Substitutions in a nanobody designed against an HTH LytTR-type domain

The starting design is a nanobody modelled with its three CDR loops and part of its framework against an HTH LytTR-type domain-containing protein from Eubacteriales. All structures and binding changes described here are computer predictions, not measurements.

Target sequence: MKSIEENNAPYISIMHQRCPLRVYLSTILYAETFKNAVYIHTDAGVFKTYITFEKFCESLCDLRFIGCYKGCVVNMDRVSKIHGDDFLMDNGERVQIRKRGGTKVKKSFLQYVLLKQVYLENKIS

Starting nanobody sequence: QVQLQESGGGLVQPGGSLRLSCAASGSDFSNYDMGWYRQPPGKQREWVATILDDGGTLYADSVKGRFAISRDNAKNTVYLQMNDLKPEDTAVYYCNALYNRRMSWGQGTQVTVSS

Predicted structure:
């Protein structure tokens, strides 16, 4: 069972320190851009890759990711809860939610968690 | 692990009011984002209101201005004050606790708005 999940697990391929690296989406907490690079925060650490944020987001192509502020996406599967104007990640990190339009981001997250739980309940039943 | 129990549902006429209560048992109530969801007849469960651990509140557009969520951490209780009720508010209302990516649910309380 574990090997089947690994074979079907979604990932992206990046160039990090001149080496191709496979980054599984489930391991990503959030990613943010600075200048000409994307910094991908994962369970295994932070990987820097030289790519535009737009191209990076296109490579993700997955509904679990939501823009929380300009140049940053968060993995909603890795959010424990909302705390004030931050997402509290399941590893204890806090990722800021933009103030302008932040209510929409919070509502989208709450809807995402509900829909995912309903999906899982229907799949089991 | 948190256990949730709703109360306060019932039959009410349009324009009426009800107050729902949700008693939580278990530790760490103050750390949870608490909320109310509802499931109208024949429809999927939908979000109604959330009160965050710091007291901040969020409301679905359909209930904003008519419903008010509050919490009393000393009593481990969340409330939903529902005013100006409409037939479309008819649903089973569920209390919800969010922590560590998981939603915990109560058993639900029926609210029926009928003339």
């Amino acid at each position: 069972m574990k090997s089947i999940e690994e074979n079907n697990a979604p990932y992206i391929s990046i160039m990090h320190q001149r080496c191709p690296l496979r980054v599984y989406l489930s391991t990503i907490l959030y990613a943010e851009t600075f200048k000409n690079a994307v910094y991908i925060h994962t369970d295994a650490g932070v990987f820097k890759t030289y790519i535009t944020f737009e191209k990076f987001c296109e490579s993700l192509c997955d509904l679990r990711f939501i823009g929380c502020y300009k140049g940053c996406v968060v993995n909603m599967d890795r959010v424990s809860k909302i705390h004030g104007d931050d997402f509290l990640m399941d590893n204890g990190e806090r990722v800021q939610i933009r103030k302008r339009g932040g209510t929409k981001v919070k509502k989208s997250f709450l809807q995402y968690v509900l829909l995912k739980q309903v999906y899982l309940e229907n799949k089991i039943s | 692990q948190v256990q949730l129990q709703e109360s306060g549902g019932g039959l009410v006429q349009p324009g009426g009011s009800l107050r729902l209560s949700c008693a939580a048992s278990g530790s760490d109530f103050s750390n949870y984002d608490m909320g109310w969801y509802r499931q109208p007849p024949g429809k999927q469960r939908e979000w109604v209101a959330t009160i965050l651990d710091d007291g901040g509140t969020l409301y679905a557009d359909s209930v904003k201005g008519r419903f008010a969520i509050s919490r009393d951490n000393a009593k481990n209780t969340v409330y939903l004050q529902m005013n100006d009720l409409k037939p479309e508010d008819t649903a089973v209302y569920y209390c919800n606790a969010l922590y560590n990516r998981r939603m915990s649910w109560g058993q639900g309380t029926q609210v029926t708005v009928s003339s």

Numbering runs sequentially along each chain, without an antibody scheme. The CDRs meet the target strand from Val79 to His83, while framework residues Tyr37, Trp47 and Trp105 cover the target helix carrying Leu110 and Leu114. Each mutant is compared with the reference, the best design so far. Substituted residues are always the nanobody's, and their contact partners are the target's.

D54S replaces a CDR2 aspartate that only grazes Gly84. The mutant is predicted to bind more weakly. Ser54 is just as peripheral, and although Tyr99 loses contact with Lys81, the contacts offer no clear explanation.

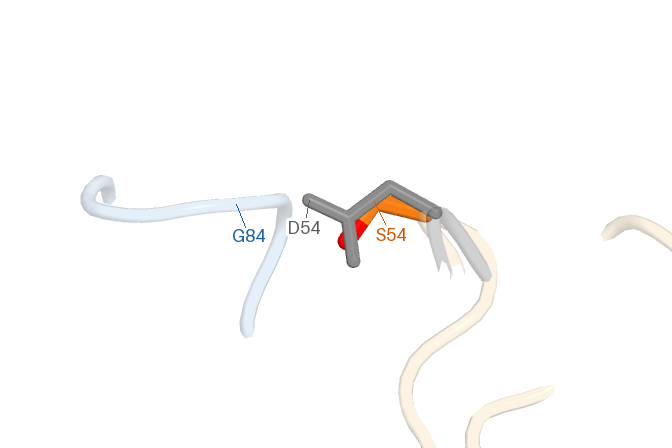
D54S beside target Gly84, with the old side chain gray, the new one orange and target residues blue. Dashes in these pictures mark polar contacts in a single prediction; some don't hold up in repeat predictions, and the text doesn't count them.

D53N+N100I changes CDR2 Asp53, which forms a salt bridge with Lys81 and hydrogen-bonds to His83, and CDR3 Asn100, whose backbone bonds to Ser80. Predicted binding weakens. Asn53 bonds only to Lys81, Ile100 hardly reaches Ser80, and Asn31 and Asp33 lose their strand contacts. A new bond from Asp54 to Gly84 apparently cannot offset this loosening.

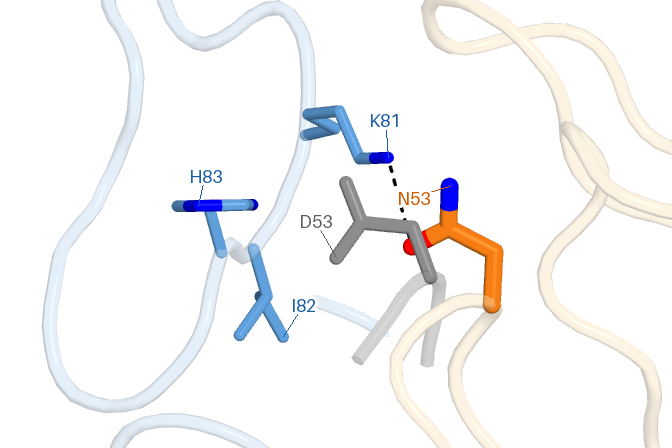
D53N with target Lys81, Ile82 and His83.

L52I alters the CDR2 leucine resting against Ile82. Predicted binding is essentially unchanged. Ile52 retains that contact and adds Gly84, suggesting that either similarly sized hydrophobic residue serves.

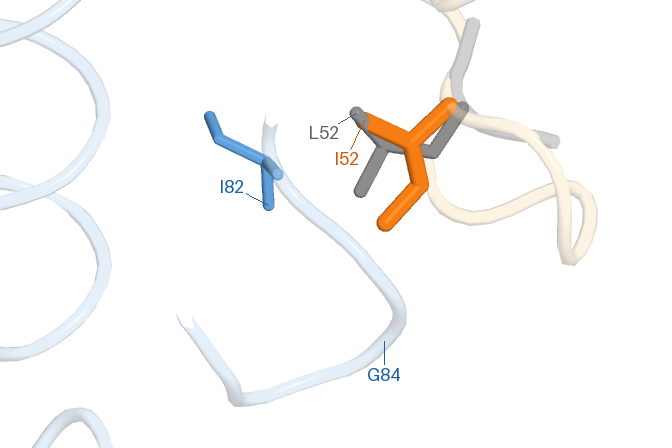
L52I with target Ile82 and Gly84.

D33R replaces the CDR1 aspartate that lies against Lys81 and hydrogen-bonds to the Ile82 backbone. This mutant is predicted to bind far more weakly, and no reliable complex emerges. A long, positive side chain probably fits poorly beside Lys81.

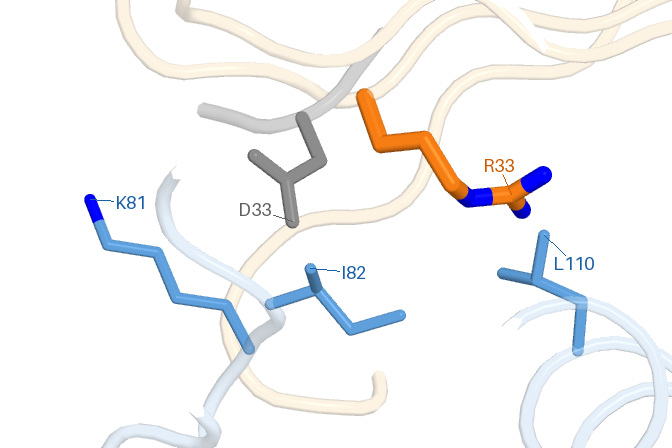
D33R with target Lys81, Ile82 and Leu110.

L52Y+Y59S changes the leucine against Ile82 and CDR2 Tyr59, whose backbone bonds to Lys107. Much weaker binding is predicted, with the nanobody's placement left uncertain. Crowding by Tyr52 is plausible, but the two effects cannot be separated.

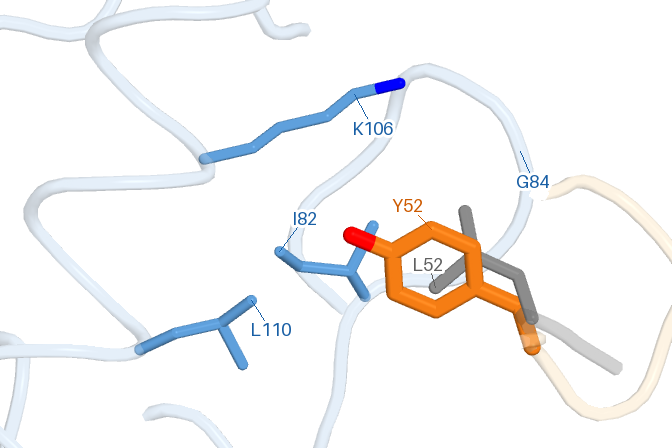
L52Y with target Ile82, Gly84, Lys106 and Leu110.

R101F replaces a CDR3 arginine that forms a salt bridge with Asp90 and a backbone bond with Ser80, but sits close to the like-charged Arg78. The mutant is predicted to bind more tightly and becomes the reference. Phe101 keeps the Ser80 bond and settles against Met76, Asp77, Phe109, Tyr112, Val113 and Lys116. Relief of repulsion and the new packing probably outweigh the lost salt bridge.

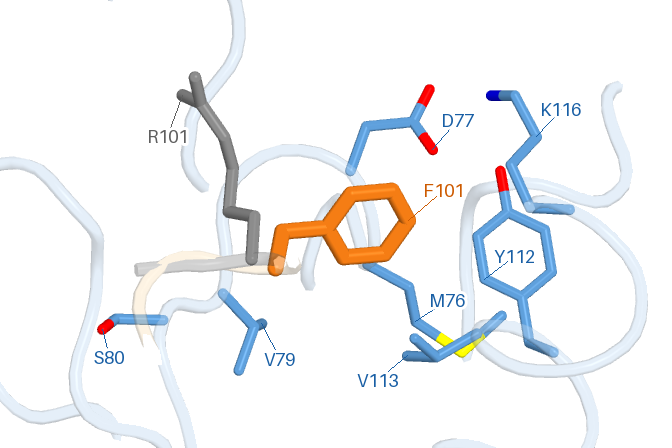
R101F with target Met76, Asp77, Ser80, Tyr112, Val113 and Lys116.

Y99Q removes a CDR3 ring lying against Lys81. The prediction stays about level. Gln99 only brushes Ser80 and Phe101 leaves Met76, while Asn100 gains a bond to Ser80, so the changes may cancel.

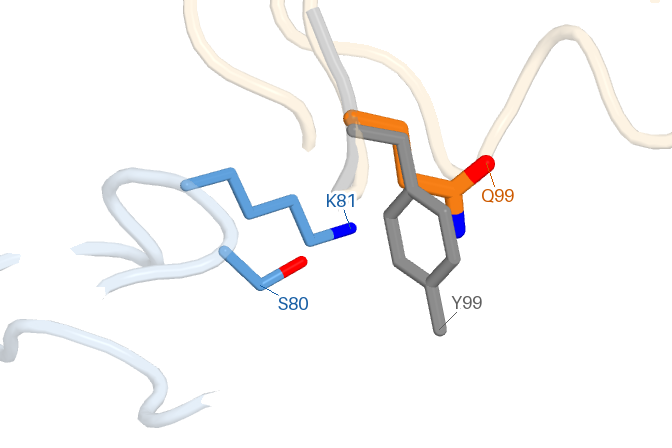
Y99Q with target Ser80 and Lys81.

D33N+N100K changes the residues bonded to the backbone of Ile82 and to Ser80, respectively. Tighter binding is predicted, and both substitutions enter the reference. The hydrogen bonds persist, and Asn33 no longer leans on Lys81. These contacts do not explain the gain, and neither substitution can be credited alone.

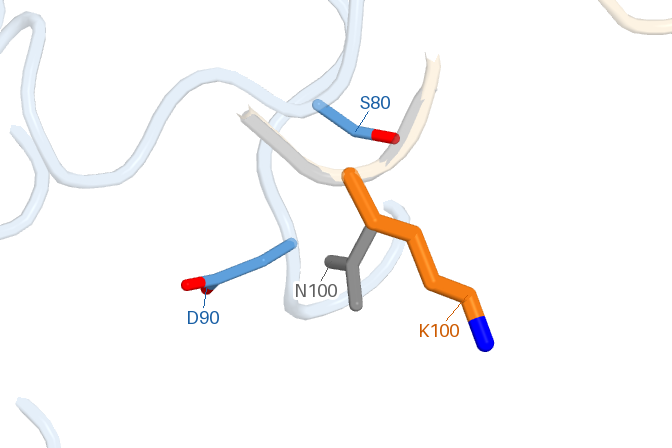
N100K with target Ser80 and Asp90.

F101N replaces the ring lodged between Met76 and the target helix around Val113. This mutant is predicted to bind more tightly and is carried forward. Asn101 gives up most of the packing but keeps the Ser80 bond and Asp77 contact, and hydrogen-bonds to the backbones of Met76 and Val79. Satisfying these polar groups seems worth more than covering them with a ring.

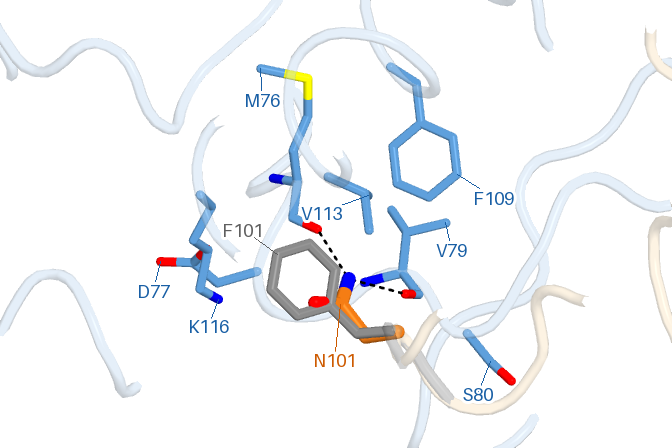
F101N with target Met76, Asp77, Val79, Ser80 and Val113.

N33V replaces the asparagine bonded to the Ile82 backbone. The reference stays, as the mutant is predicted to bind more weakly. Val33 touches Lys81, but its side chain cannot hydrogen-bond, which is the likely cost.

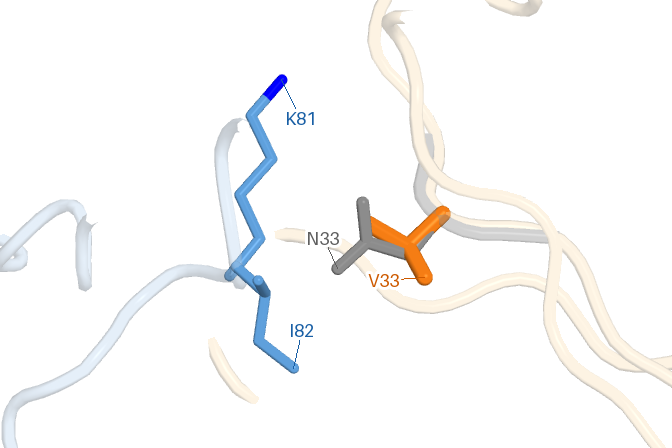
N33V with target Lys81 and Ile82.

L58H+L98F changes CDR2 Leu58, against Lys106, and CDR3 Leu98, against Phe109. The pair is predicted to weaken binding. His58 still meets Lys106, and Phe98 reaches Ser80, Lys81 and Val113 as well as Phe109. The broader contact does not explain the decline, which could stem from either substitution.

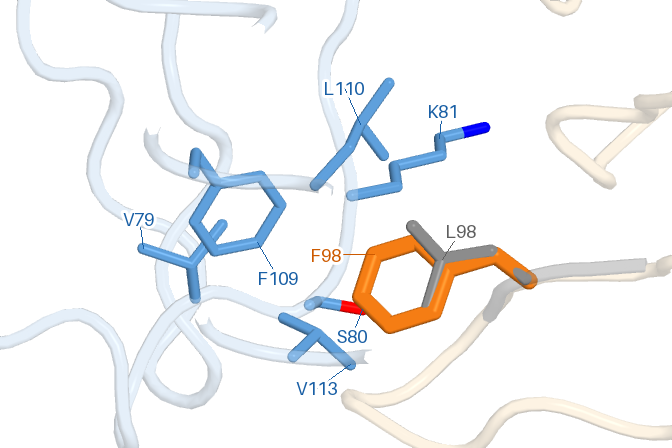
L98F with target Ser80, Lys81, Phe109 and Val113.

Y99K+N101R replaces the tyrosine against Lys81 and the asparagine bonded to Met76 and Val79. Predicted binding falls sharply. Lys99 scarcely touches Ser80, and Arg101 trades the asparagine's side-chain bonds for one to the Asp77 backbone and a salt bridge with Asp90. That exchange and the added positive charge near Arg78 and Lys81 may both contribute.

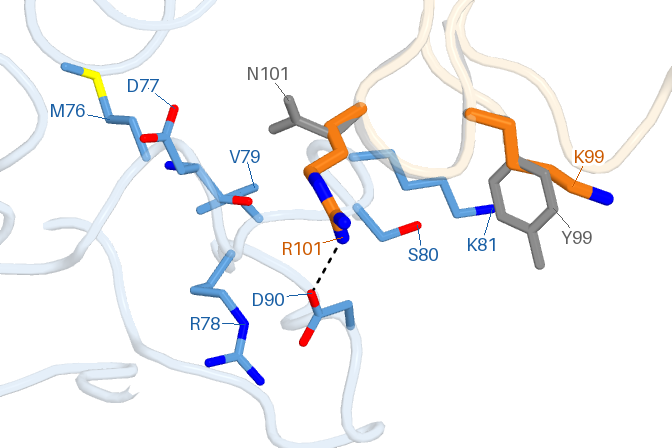
Y99K+N101R with target Met76, Asp77, Arg78, Val79, Ser80, Lys81 and Asp90.

Y99F+R102K alters the same tyrosine and a CDR3 arginine in marginal contact with Gln117. The mutant is predicted to bind about as well as the reference. Phe99 keeps the Lys81 contact and Lys102 remains marginal, so the tyrosine hydroxyl appears dispensable.

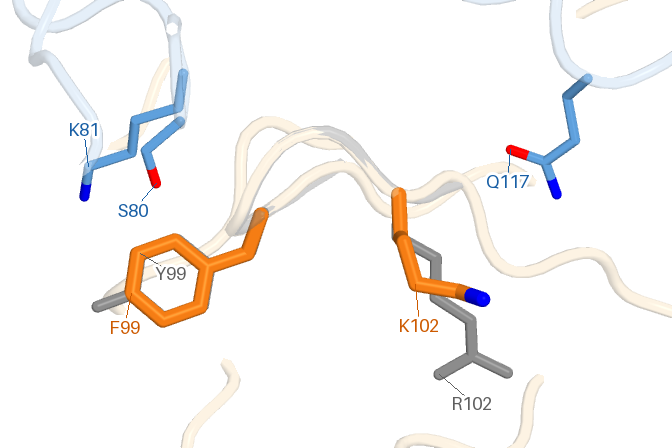
Y99F+R102K with target Ser80, Lys81 and Gln117.

L98V shortens the leucine that meets Phe109. It is predicted to bind much more weakly. Val98 loses Phe109 and only skims Ser80, suggesting that leucine's reach sustains an important hydrophobic contact.

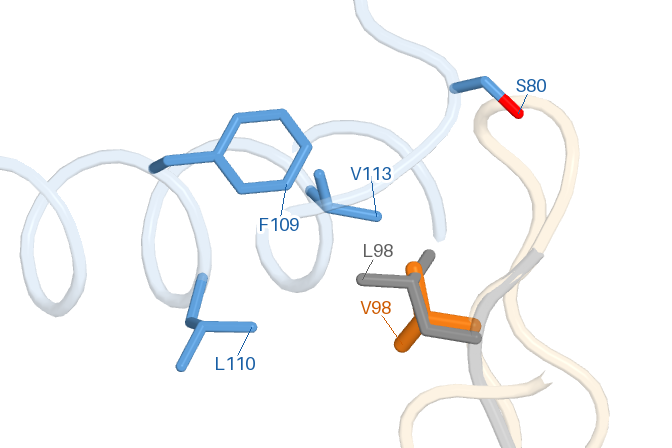
L98V with target Ser80, Phe109, Leu110 and Val113.

K100D+N101K changes both residues whose backbones pair with Ser80, including the asparagine bonded to Met76 and Val79. Weaker binding is predicted. The Ser80 pairing survives, but Lys101 turns toward Arg78 and forms a salt bridge with Asp90. As with arginine, this seems a poor trade for the asparagine's bonds, although the charge reversal at 100 may also matter.

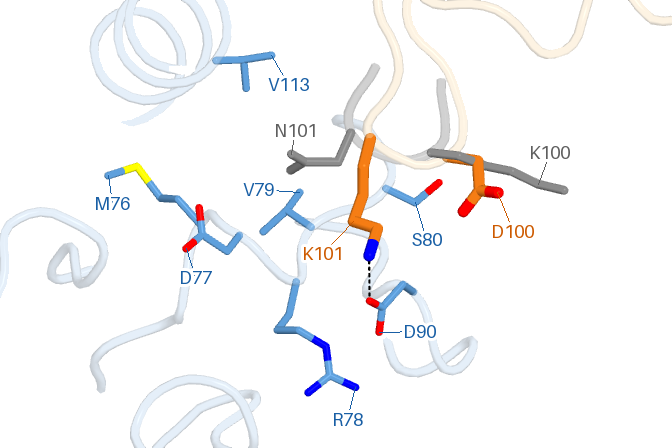
K100D+N101K with target Met76, Arg78, Val79, Ser80 and Asp90.

N31D+N33D alters the CDR1 residues bonded to Lys81 and Ile82. Little change in binding is predicted, and the reference is retained. Both bonds remain and Asp33 again touches Lys81, suggesting that hydrogen bonding matters more here than negative charge.

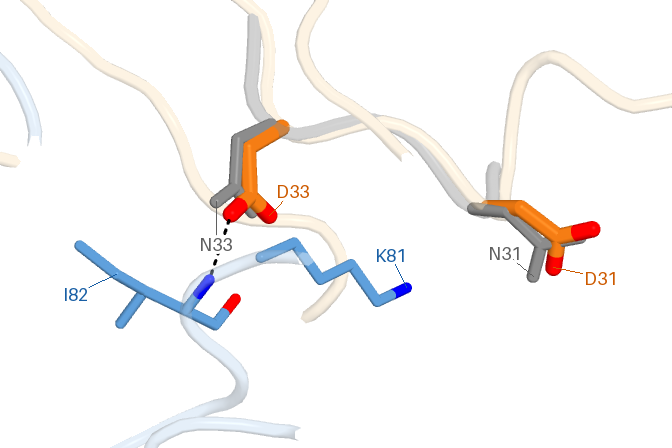
N31D+N33D with target Lys81 and Ile82.

L58E replaces the leucine against Lys106. Predicted binding is comparable, so Leu58 stays. Glu58 gains a salt bridge with Lys106 and a hydrogen bond to Thr103, which may merely repay the cost of shedding water from its charge.

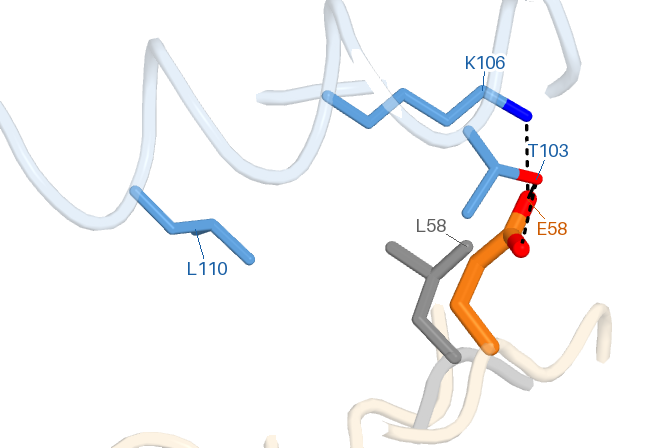
L58E with target Thr103, Lys106 and Leu110.

N33F+D53Y changes the asparagine bonded to Ile82 and the aspartate engaging Lys81 and His83. The mutant is predicted to bind far more weakly and has no dependable binding geometry. Bulky rings probably crowd the strand while removing its polar partners.

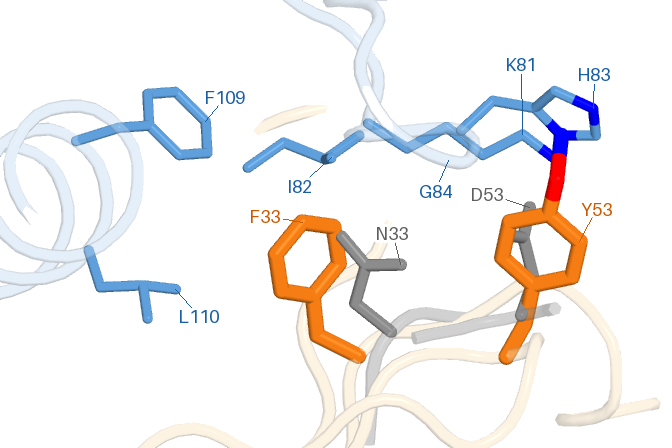
N33F+D53Y with target Lys81, Ile82, His83 and Phe109.

L52S+L98A trims the leucines against Ile82 and Phe109. A large loss of binding is predicted. Ser52 hardly meets Ile82, Ala98 makes no consistent contact, and Lys100 and Asn101 each lose a bond to Ser80, though Asn101 gains one to Asp77. Given L98V, shortening residue 98 could account for much of the loss.

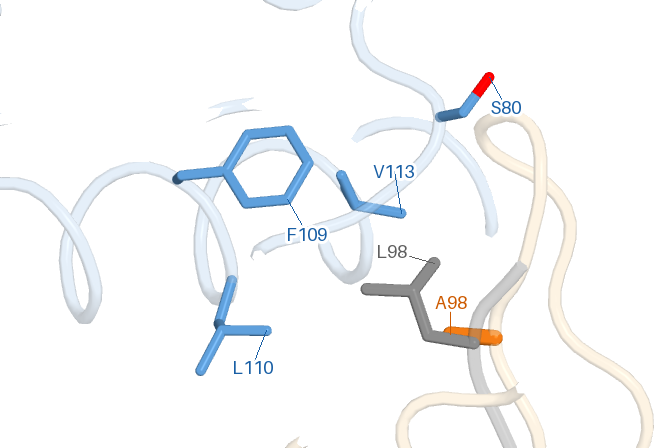
L98A with target Ser80, Phe109, Leu110 and Val113.

The best design overall carries D33N+N100K+R101N. It is predicted to bind far more tightly than the starting design, through a confidently modelled interface.

Final nanobody sequence: QVQLQESGGGLVQPGGSLRLSCAASGSDFSNYNMGWYRQPPGKQREWVATILDDGGTLYADSVKGRFAISRDNAKNTVYLQMNDLKPEDTAVYYCNALYKNRMSWGQGTQVTVSS

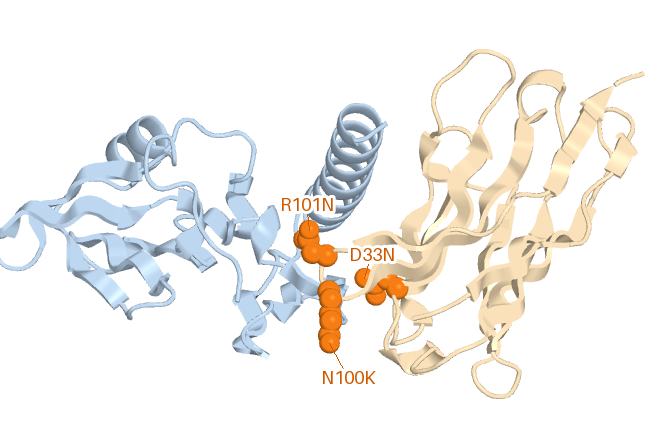
The final complex, with the target pale blue, the nanobody pale orange and side chains that differ from the start as orange spheres.

Against this target, the predictions favor compact polar partners along the strand and well-fitted hydrophobic residues beside them. On the nanobody, that means Asn or Asp at 33 for the Ile82 backbone, backbone pairing of residues 100 and 101 with Ser80, and neutral Asn101 for the Met76 and Val79 backbones. Asp53, facing Lys81 and His83, and Asp54 are best retained, although Asp53 is only varied in pairs. Leu98 should reach Phe109, and Leu or Ile at 52 should cover Ile82. The framework contacts with Lys107, Leu110 and Leu114 persist in the final design but are untested, while positions 31, 58, 99 and 102 tolerate some change.

The predictions disfavor shortening Leu98, placing bulky or nonpolar residues at 33, and putting positive charge at 101 near Arg78. Extra contacts or a new salt bridge do not by themselves bring tighter predicted binding.